# Editing a nanobody against a Pseudomonas TerD family protein

The target was a TerD family protein from Pseudomonas: MQISQGQRIPLSNLIQGRTLSVAIQIKSSPTVDLACFALDAFGKLSDARNLIFYNQRISPCGSLRQVGAQFSLKLSGLPSSIERLVFTASIDGEGAMGNIRPSTFVIKDRTGEVVATCPFAGNIFGAEKSIMVADLYREDGHWHLASNLQGFNEDLTALVRHYGGRC

The starting nanobody, numbered sequentially along its chain: QVQLQESGGGLVQAGGSLRLSCTYSGQISPTGLFGWFRQAPGKERETVATINSLVGVIQYADAVKGRFTISRDNAKDTVYLEMNSLKPEDTAVYYCASNRPGKGGELTYNWGQGTQVTVSS

Folding the sequences together gives this model.
Amino acid sequence: MQISQGQRIPLSNLIQGRTLSVAIQIKSSPTVDLACFALDAFGKLSDARNLIFYNQRISPCGSLRQVGAQFSLKLSGLPSSIERLVFTASIDGEGAMGNIRPSTFVIKDRTGEVVATCPFAGNIFGAEKSIMVADLYREDGHWHLASNLQGFNEDLTALVRHYGGRC
Amino acid sequence: QVQLQESGGGLVQAGGSLRLSCTYSGQISPTGLFGWFRQAPGKERETVATINSLVGVIQYADAVKGRFTISRDNAKDTVYLEMNSLKPEDTAVYYCASNRPGKGGELTYNWGQGTQVTVSS
């Protein structure tokens, strides 16, 4: 299934159960740092150990794990306070998201089969250093995928501050 | 271009205490890990304690938990390792390091020269 920018889809339309992977494949000359923010109902990173990125690759419960460009998710294992997972990409150093080449993010089921693909490229961005790529969020006990692909001028440090991960 | 310099190592009796300091210069990645690592003779280098620059999360190896404390003073560009209740098994060269992502998703580490800690029985 191909997904467009700004689309919202019940996760049950894509996978059975609550085990999946999100892979974010950005073609960029500068290094791109990927992150997953696990947020509470107030949109805050109440436990900073639930920010998953290259230097903190496994959540305390083991339900969120990053290997390379892929996040493995066991949604049933998340603390009940977690309502939203936000997946971001940030350029490390000099560069802009407007200069990335054709890129994609994909949803894989528990067997590793690609069940959704969302292509994108630099033409939808400008000087932004970061992208909010996608959200997984819980609504009435059901998970949904939103393909945001929203550029931000802020870097990863500013996003952490925004979500309350540190002062 | 990150440069790291350890100090504070030495000889101490079992049960004693030491405080290691690591001063750094150059541009530290704001998303980088800063940490203390150690290598005993004939053994692989192992993680002792880390502090995550991005979120401030501290982690310790099980063998040192409750005995060692890592802290960072950003105003002095210094990271400390306070080591209490030292055991002969803590004898090693202690290294301070910081990292950033490299090309291809590999982590790139900048290492200090190391400081010897010797704990006598």

All structures and binding outcomes described here were computed rather than measured.

## S29D, T31F and L54G

In the binder's CDR1, Ser29 grazed target Tyr54, while Thr31 hydrogen-bonded to target Tyr54 and Asn55. In CDR2, Leu54 lay against target Leu51, Phe53, Leu156, Thr157 and Val160. With these edits, predicted binding fell sharply, and the starting design was kept.

No reliable pose emerged. Glycine cannot fill a hydrophobic patch and phenylalanine lacks threonine's hydroxyl, so either loss could have mattered.

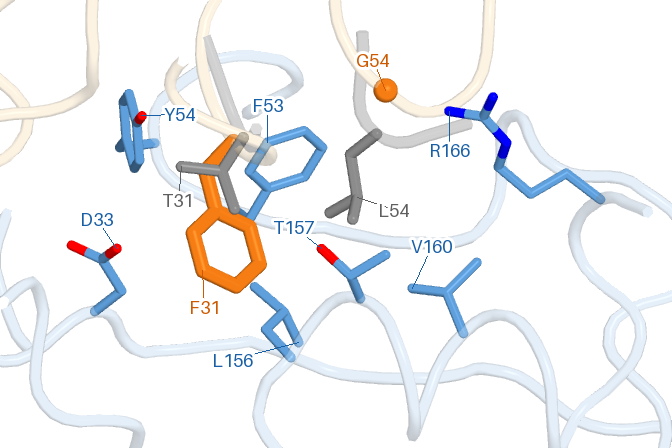
T31F and L54G, laid onto the earlier design's pose near target Tyr54, Phe53 and Leu156, with old side chains gray, new ones orange and target residues blue. In every panel, a dashed line is a polar contact in that particular model; a bond that most other predictions lack is treated as absent in the text.

## L33A, P101K and G105N

Binder Leu33 brushed target Asn55. In CDR3, Pro101 rested on target Thr31 and Tyr54, and Gly105 skimmed target Arg57. Carrying these edits, the binder was predicted to bind far better, and all three were retained.

Lys101 formed a salt bridge with target Asp33 and hydrogen bonds with target Val32 and Tyr54. Ala33 and Asn105 remained peripheral. The new charge pair was the likeliest source of the gain, although it was not tested alone.

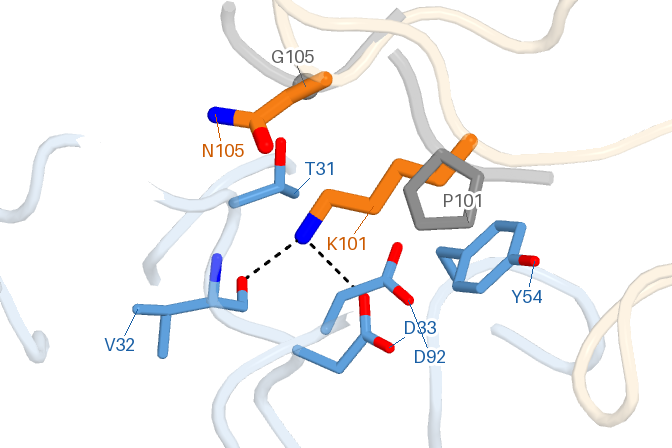
P101K and G105N with target Val32, Asp33 and Tyr54.

## T31D, N52T and G102S

Binder Thr31 bonded to target Tyr54 and Asn55, Asn52 touched target Phe53 and hydrogen-bonded to Gln56, and Gly102 lay at the edge of target Thr31. The edits appeared to impair modelled binding severely and were dropped.

The complex had no dependable pose. An aspartate at binder position 31 may have disrupted the hydrogen bonds or been repelled by target Asp33, but the other edits could also have contributed.

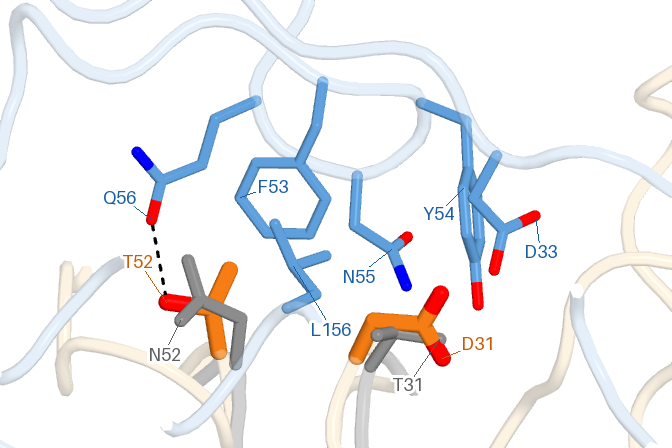
T31D and N52T with target Asp33, Phe53, Tyr54 and Gln56.

## N52V

This edit replaced only the CDR2 asparagine that met target Phe53 and Gln56. As far as predicted binding went, N52V was beneficial, and it joined the best design so far.

Val52 kept the Phe53 contact without the hydrogen bond, and binder Leu54 regained a contact with target Thr157. A compact nonpolar group probably suited the aromatic ring better than an amide did.

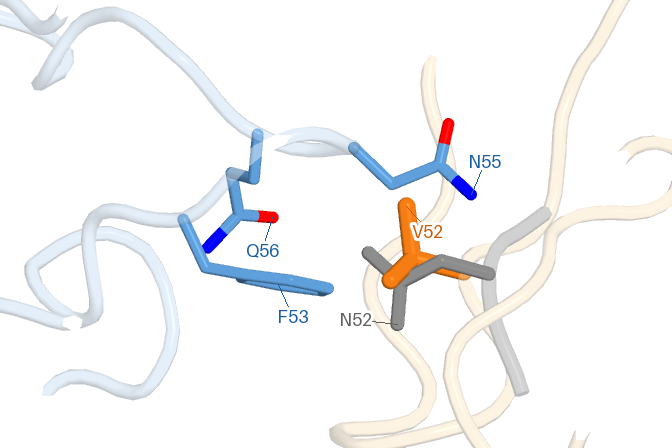
N52V with target Phe53, Asn55 and Gln56.

## P30M, V52M and S53Y

Binder Val52 sat against target Phe53, whereas Pro30 and Ser53 only approached target Thr157 and Cys167, respectively. Compared with the best design so far, the variant was predicted to have reduced affinity and was set aside.

Met30 reached target Asp155 and Thr157, Met52 touched Phe53 and Asn55, and Tyr53 stayed marginal. However, binder Leu54 lost target Phe53, and Lys101 lost its salt bridge. The added bulk may have shifted the binder off more valuable contacts.

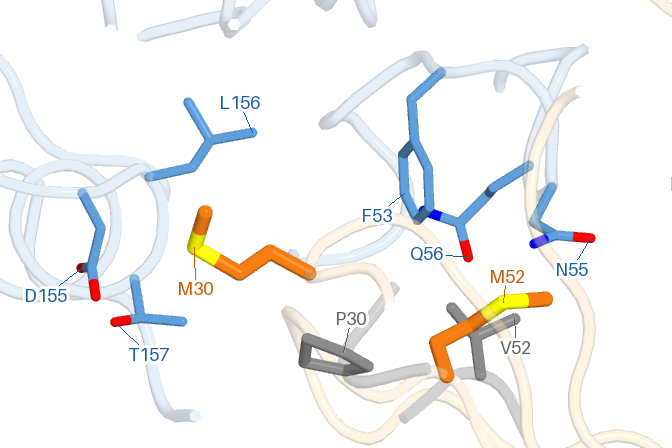
V52M and P30M with target Phe53, Asn55, Asp155 and Thr157.

## N99D and K101R

In CDR3, Asn99 hydrogen-bonded to target Asn55, and Lys101 engaged target Thr31, Val32, Asp33 and Tyr54. Predicted binding went down steeply with this pair, which was discarded.

Asp99 bonded to target Tyr54 instead, and Arg101 paired with target Asp92 rather than Asp33. The loop seemed to have rearranged, perhaps because of the new negative charge, though this variant could not separate the two edits.

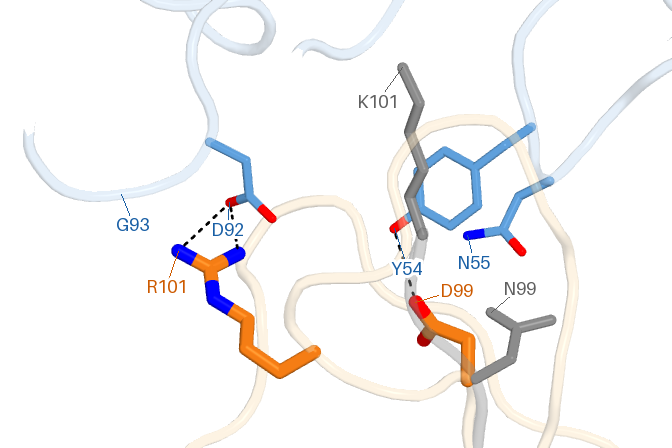
K101R and N99D, with the old binder laid onto the new pose, near target Tyr54, Asn55 and Asp92.

## S29G and L107Y

Binder Ser29 lightly touched target Tyr54, and Leu107 in CDR3 pressed against the same residue. With both replaced, the binder was expected to bind far worse than the best design so far, so neither edit was kept.

Gly29 made no lasting contact. Tyr107 still met target Tyr54, but binder Thr31 lost its packing and hydrogen bonds there. The larger ring may have crowded the site, or glycine may have loosened CDR1.

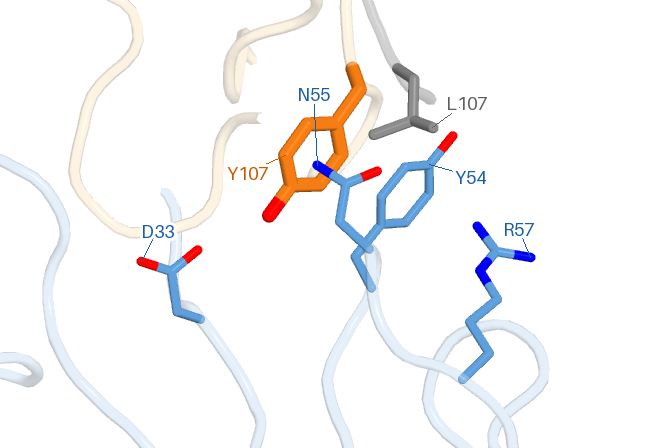
L107Y with target Tyr54, Asn55 and Arg57.

## G32L, K101S and L107E

Binder Gly32 bordered target Tyr54 and Asn55, Lys101 held the salt bridge to target Asp33, and Leu107 covered Tyr54. These edits appeared to weaken computed binding greatly and went no further.

No trustworthy pose was found. Removing a positive charge and adding a negative one near target Asp33 was probably unfavorable, and leucine may have been too large for position 32.

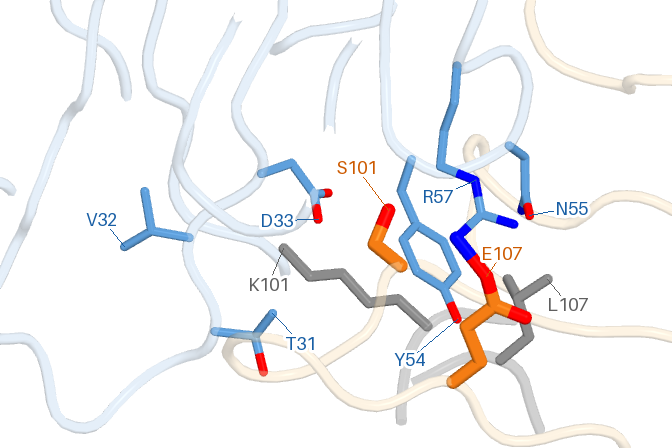
K101S and L107E with target Asp33, Tyr54 and Arg57.

## G32S and K101R

Here the same lightly engaged Gly32 and salt-bridging Lys101 of the binder were changed. For predicted binding the pair was beneficial, and both edits were carried forward.

Ser32 remained marginal, while Arg101 kept the bridge to target Asp33 and the packing on target Thr31 and Tyr54. Binder Thr31 gained contact with target Phe53, and Asn105 bonded to the backbone of target Gly68. Neither edit could claim the gain alone, but arginine was evidently acceptable here, which cast suspicion on N99D in the earlier pair.

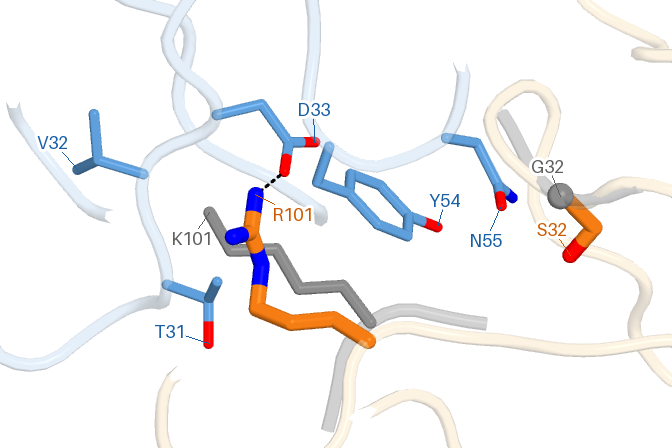
K101R and G32S with target Asp33, Tyr54 and Asn55.

## S32A, S53K and L107H

Binder Ser32 skirted target Tyr54 and Asn55, Ser53 grazed target Cys167, and Leu107 lay on Tyr54. Relative to the best design so far, these edits were predicted to reduce affinity greatly and were not adopted.

Ala32 stayed peripheral, and Lys53 found no steady partner. His107 added a hydrogen bond to target Tyr54, while binder Val55 lost target Leu51. These modest contact changes did not explain so large a decline.

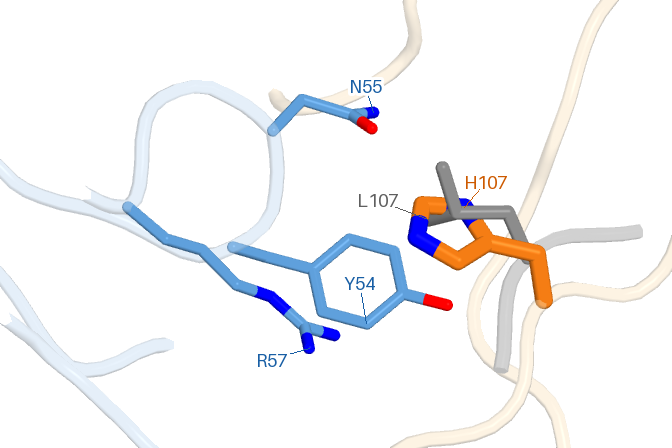
L107H with target Tyr54, Asn55 and Arg57.

## V52Y

Binder Val52 made its one contact with target Phe53. With tyrosine in its place, predicted binding dropped far, and valine was retained.

Tyr52 lay against target Asn55 and no longer met Phe53. The ring was probably too big for the space that valine occupied, suggesting that this site rewarded fit over added surface.

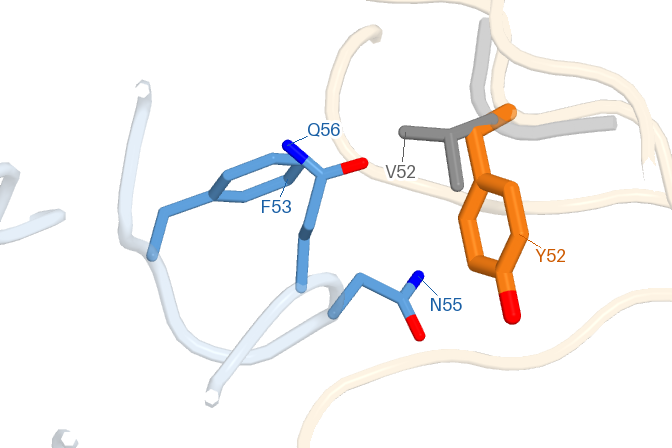
V52Y with target Phe53, Asn55 and Gln56.

## N99Q

Binder Asn99 hydrogen-bonded to target Asn55. Carrying glutamine instead, the binder was predicted to bind much worse than the best design so far, and the edit was rejected.

Gln99 only brushed target Tyr54 and Asn55, and several hydrophobic contacts shifted elsewhere. Glutamine offers the same amide one carbon farther out, so the bond apparently depended on exact reach. Together with the N99D variant, this pointed to a need for a short, neutral amide.

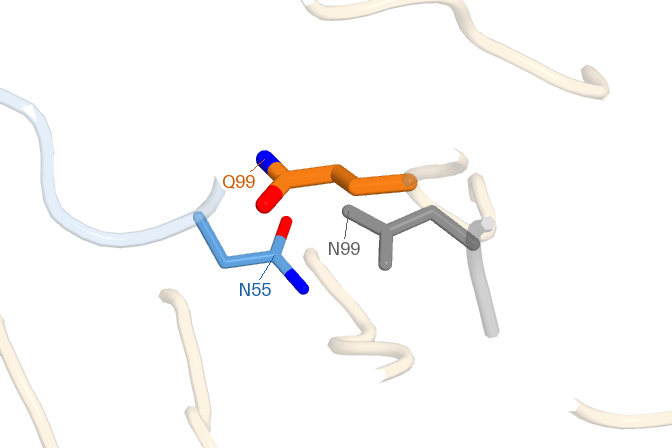
N99Q with target Asn55.

## V55W

Val55 in the binder's CDR2 nestled against target Ala48 and Leu51. V55W appeared to damage modelled binding badly and was not kept.

Trp55 touched target Leu45, Ala48, Val160, Gly165 and Arg166, but not Leu51. The indole probably could not fit valine's niche, and its wider spread of contacts did not compensate.

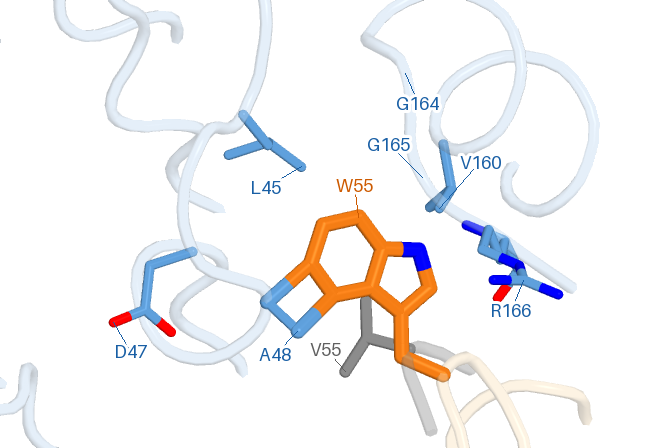
V55W with target Leu45, Ala48, Val160 and Arg166.

## A33L, V52S and N105Y

Binder Ala33 was just within reach of target Asn55, and Val52 leaned on target Phe53. Asn105 touched target Val67 and hydrogen-bonded to Arg57 and Gly68. In terms of predicted binding, the combination was detrimental, and the best design so far stood.

Leu33 packed against target Asn55, but Ser52 hardly met Phe53. Tyr105 lay on target Gly68 and Ala69 without asparagine's hydrogen bonds. The losses at either 52 or 105 could have accounted for the decline.

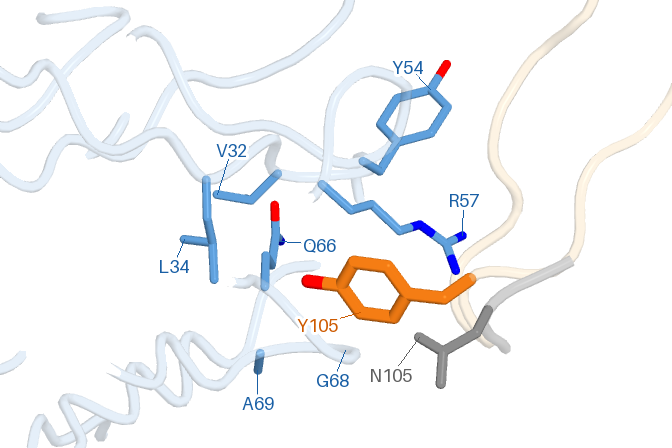
N105Y with target Arg57, Gly68 and Ala69.

## S53L, V57I and R101P

Binder Ser53 grazed target Cys167, Val57 touched target Ala48, Arg49 and Gln56, and Arg101 bridged to target Asp33. Against the best design so far, the variant was predicted to lose much affinity and was abandoned.

Leu53 remained marginal, Ile57 kept only Arg49, and Pro101 touched only target Tyr54. Binder Ser29 and Thr31 now hydrogen-bonded to target Asp33, but these neutral partners probably could not replace a salt bridge. The thinner packing at 57 may also have contributed.

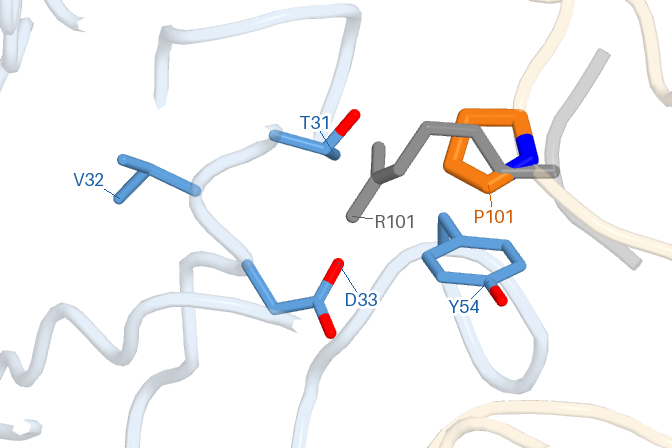
R101P with target Thr31, Asp33 and Tyr54.

## A33E and L54A

Binder Ala33 sat at the fringe of target Asn55, while Leu54 spanned target Leu51, Phe53, Leu156 and Val160. Predicted binding went down sharply with these edits, and both were dropped.

No convincing pose remained, as in the variant containing L54G. Shortening the leucine probably left the hydrophobic patch unfilled, although the new glutamate could have shared the blame.

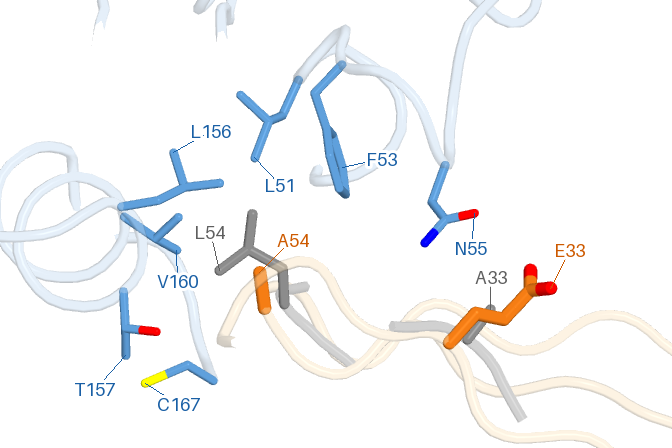
L54A and A33E with target Leu51, Phe53, Asn55, Leu156 and Val160.

## The resulting design

The best design overall carried G32S, L33A, N52V, P101R and G105N. It had a confidently modelled interface and was predicted to bind far better than the start.

Its sequence was: QVQLQESGGGLVQAGGSLRLSCTYSGQISPTSAFGWFRQAPGKERETVATIVSLVGVIQYADAVKGRFTISRDNAKDTVYLEMNSLKPEDTAVYYCASNRRGKGNELTYNWGQGTQVTVSS

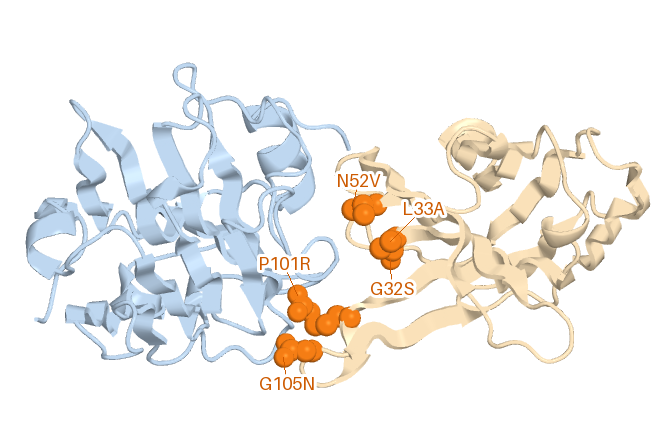
The whole final complex, with the target pale blue, the binder pale orange and the side chains that differ from the start shown as orange spheres.

## What the target wants from a binder

The predictions favored closely fitted aliphatic side chains in CDR2. Binder Leu54 covered the patch formed by target Leu51, Phe53, Leu156 and Val160, with Val52 on Phe53 and Val55 and Val57 around target Ala48.

Around target Tyr54 and Asn55, they favored the binder's small hydrogen-bonding Thr31, the short amide of Asn99 and the nonpolar Leu107. They also favored lysine or arginine at binder position 101, facing target Asp33, and an asparagine at 105 able to bond to the backbone of target Gly68.

The clearest things to avoid, each shown by a single edit, were large aromatics at binder positions 52 and 55 and a longer amide at 99. Shrinking Leu54, replacing Thr31 or Leu107, removing the charge at 101 and adding acidic residues to the binding loops also accompanied poorer predictions, though only in combination with other edits.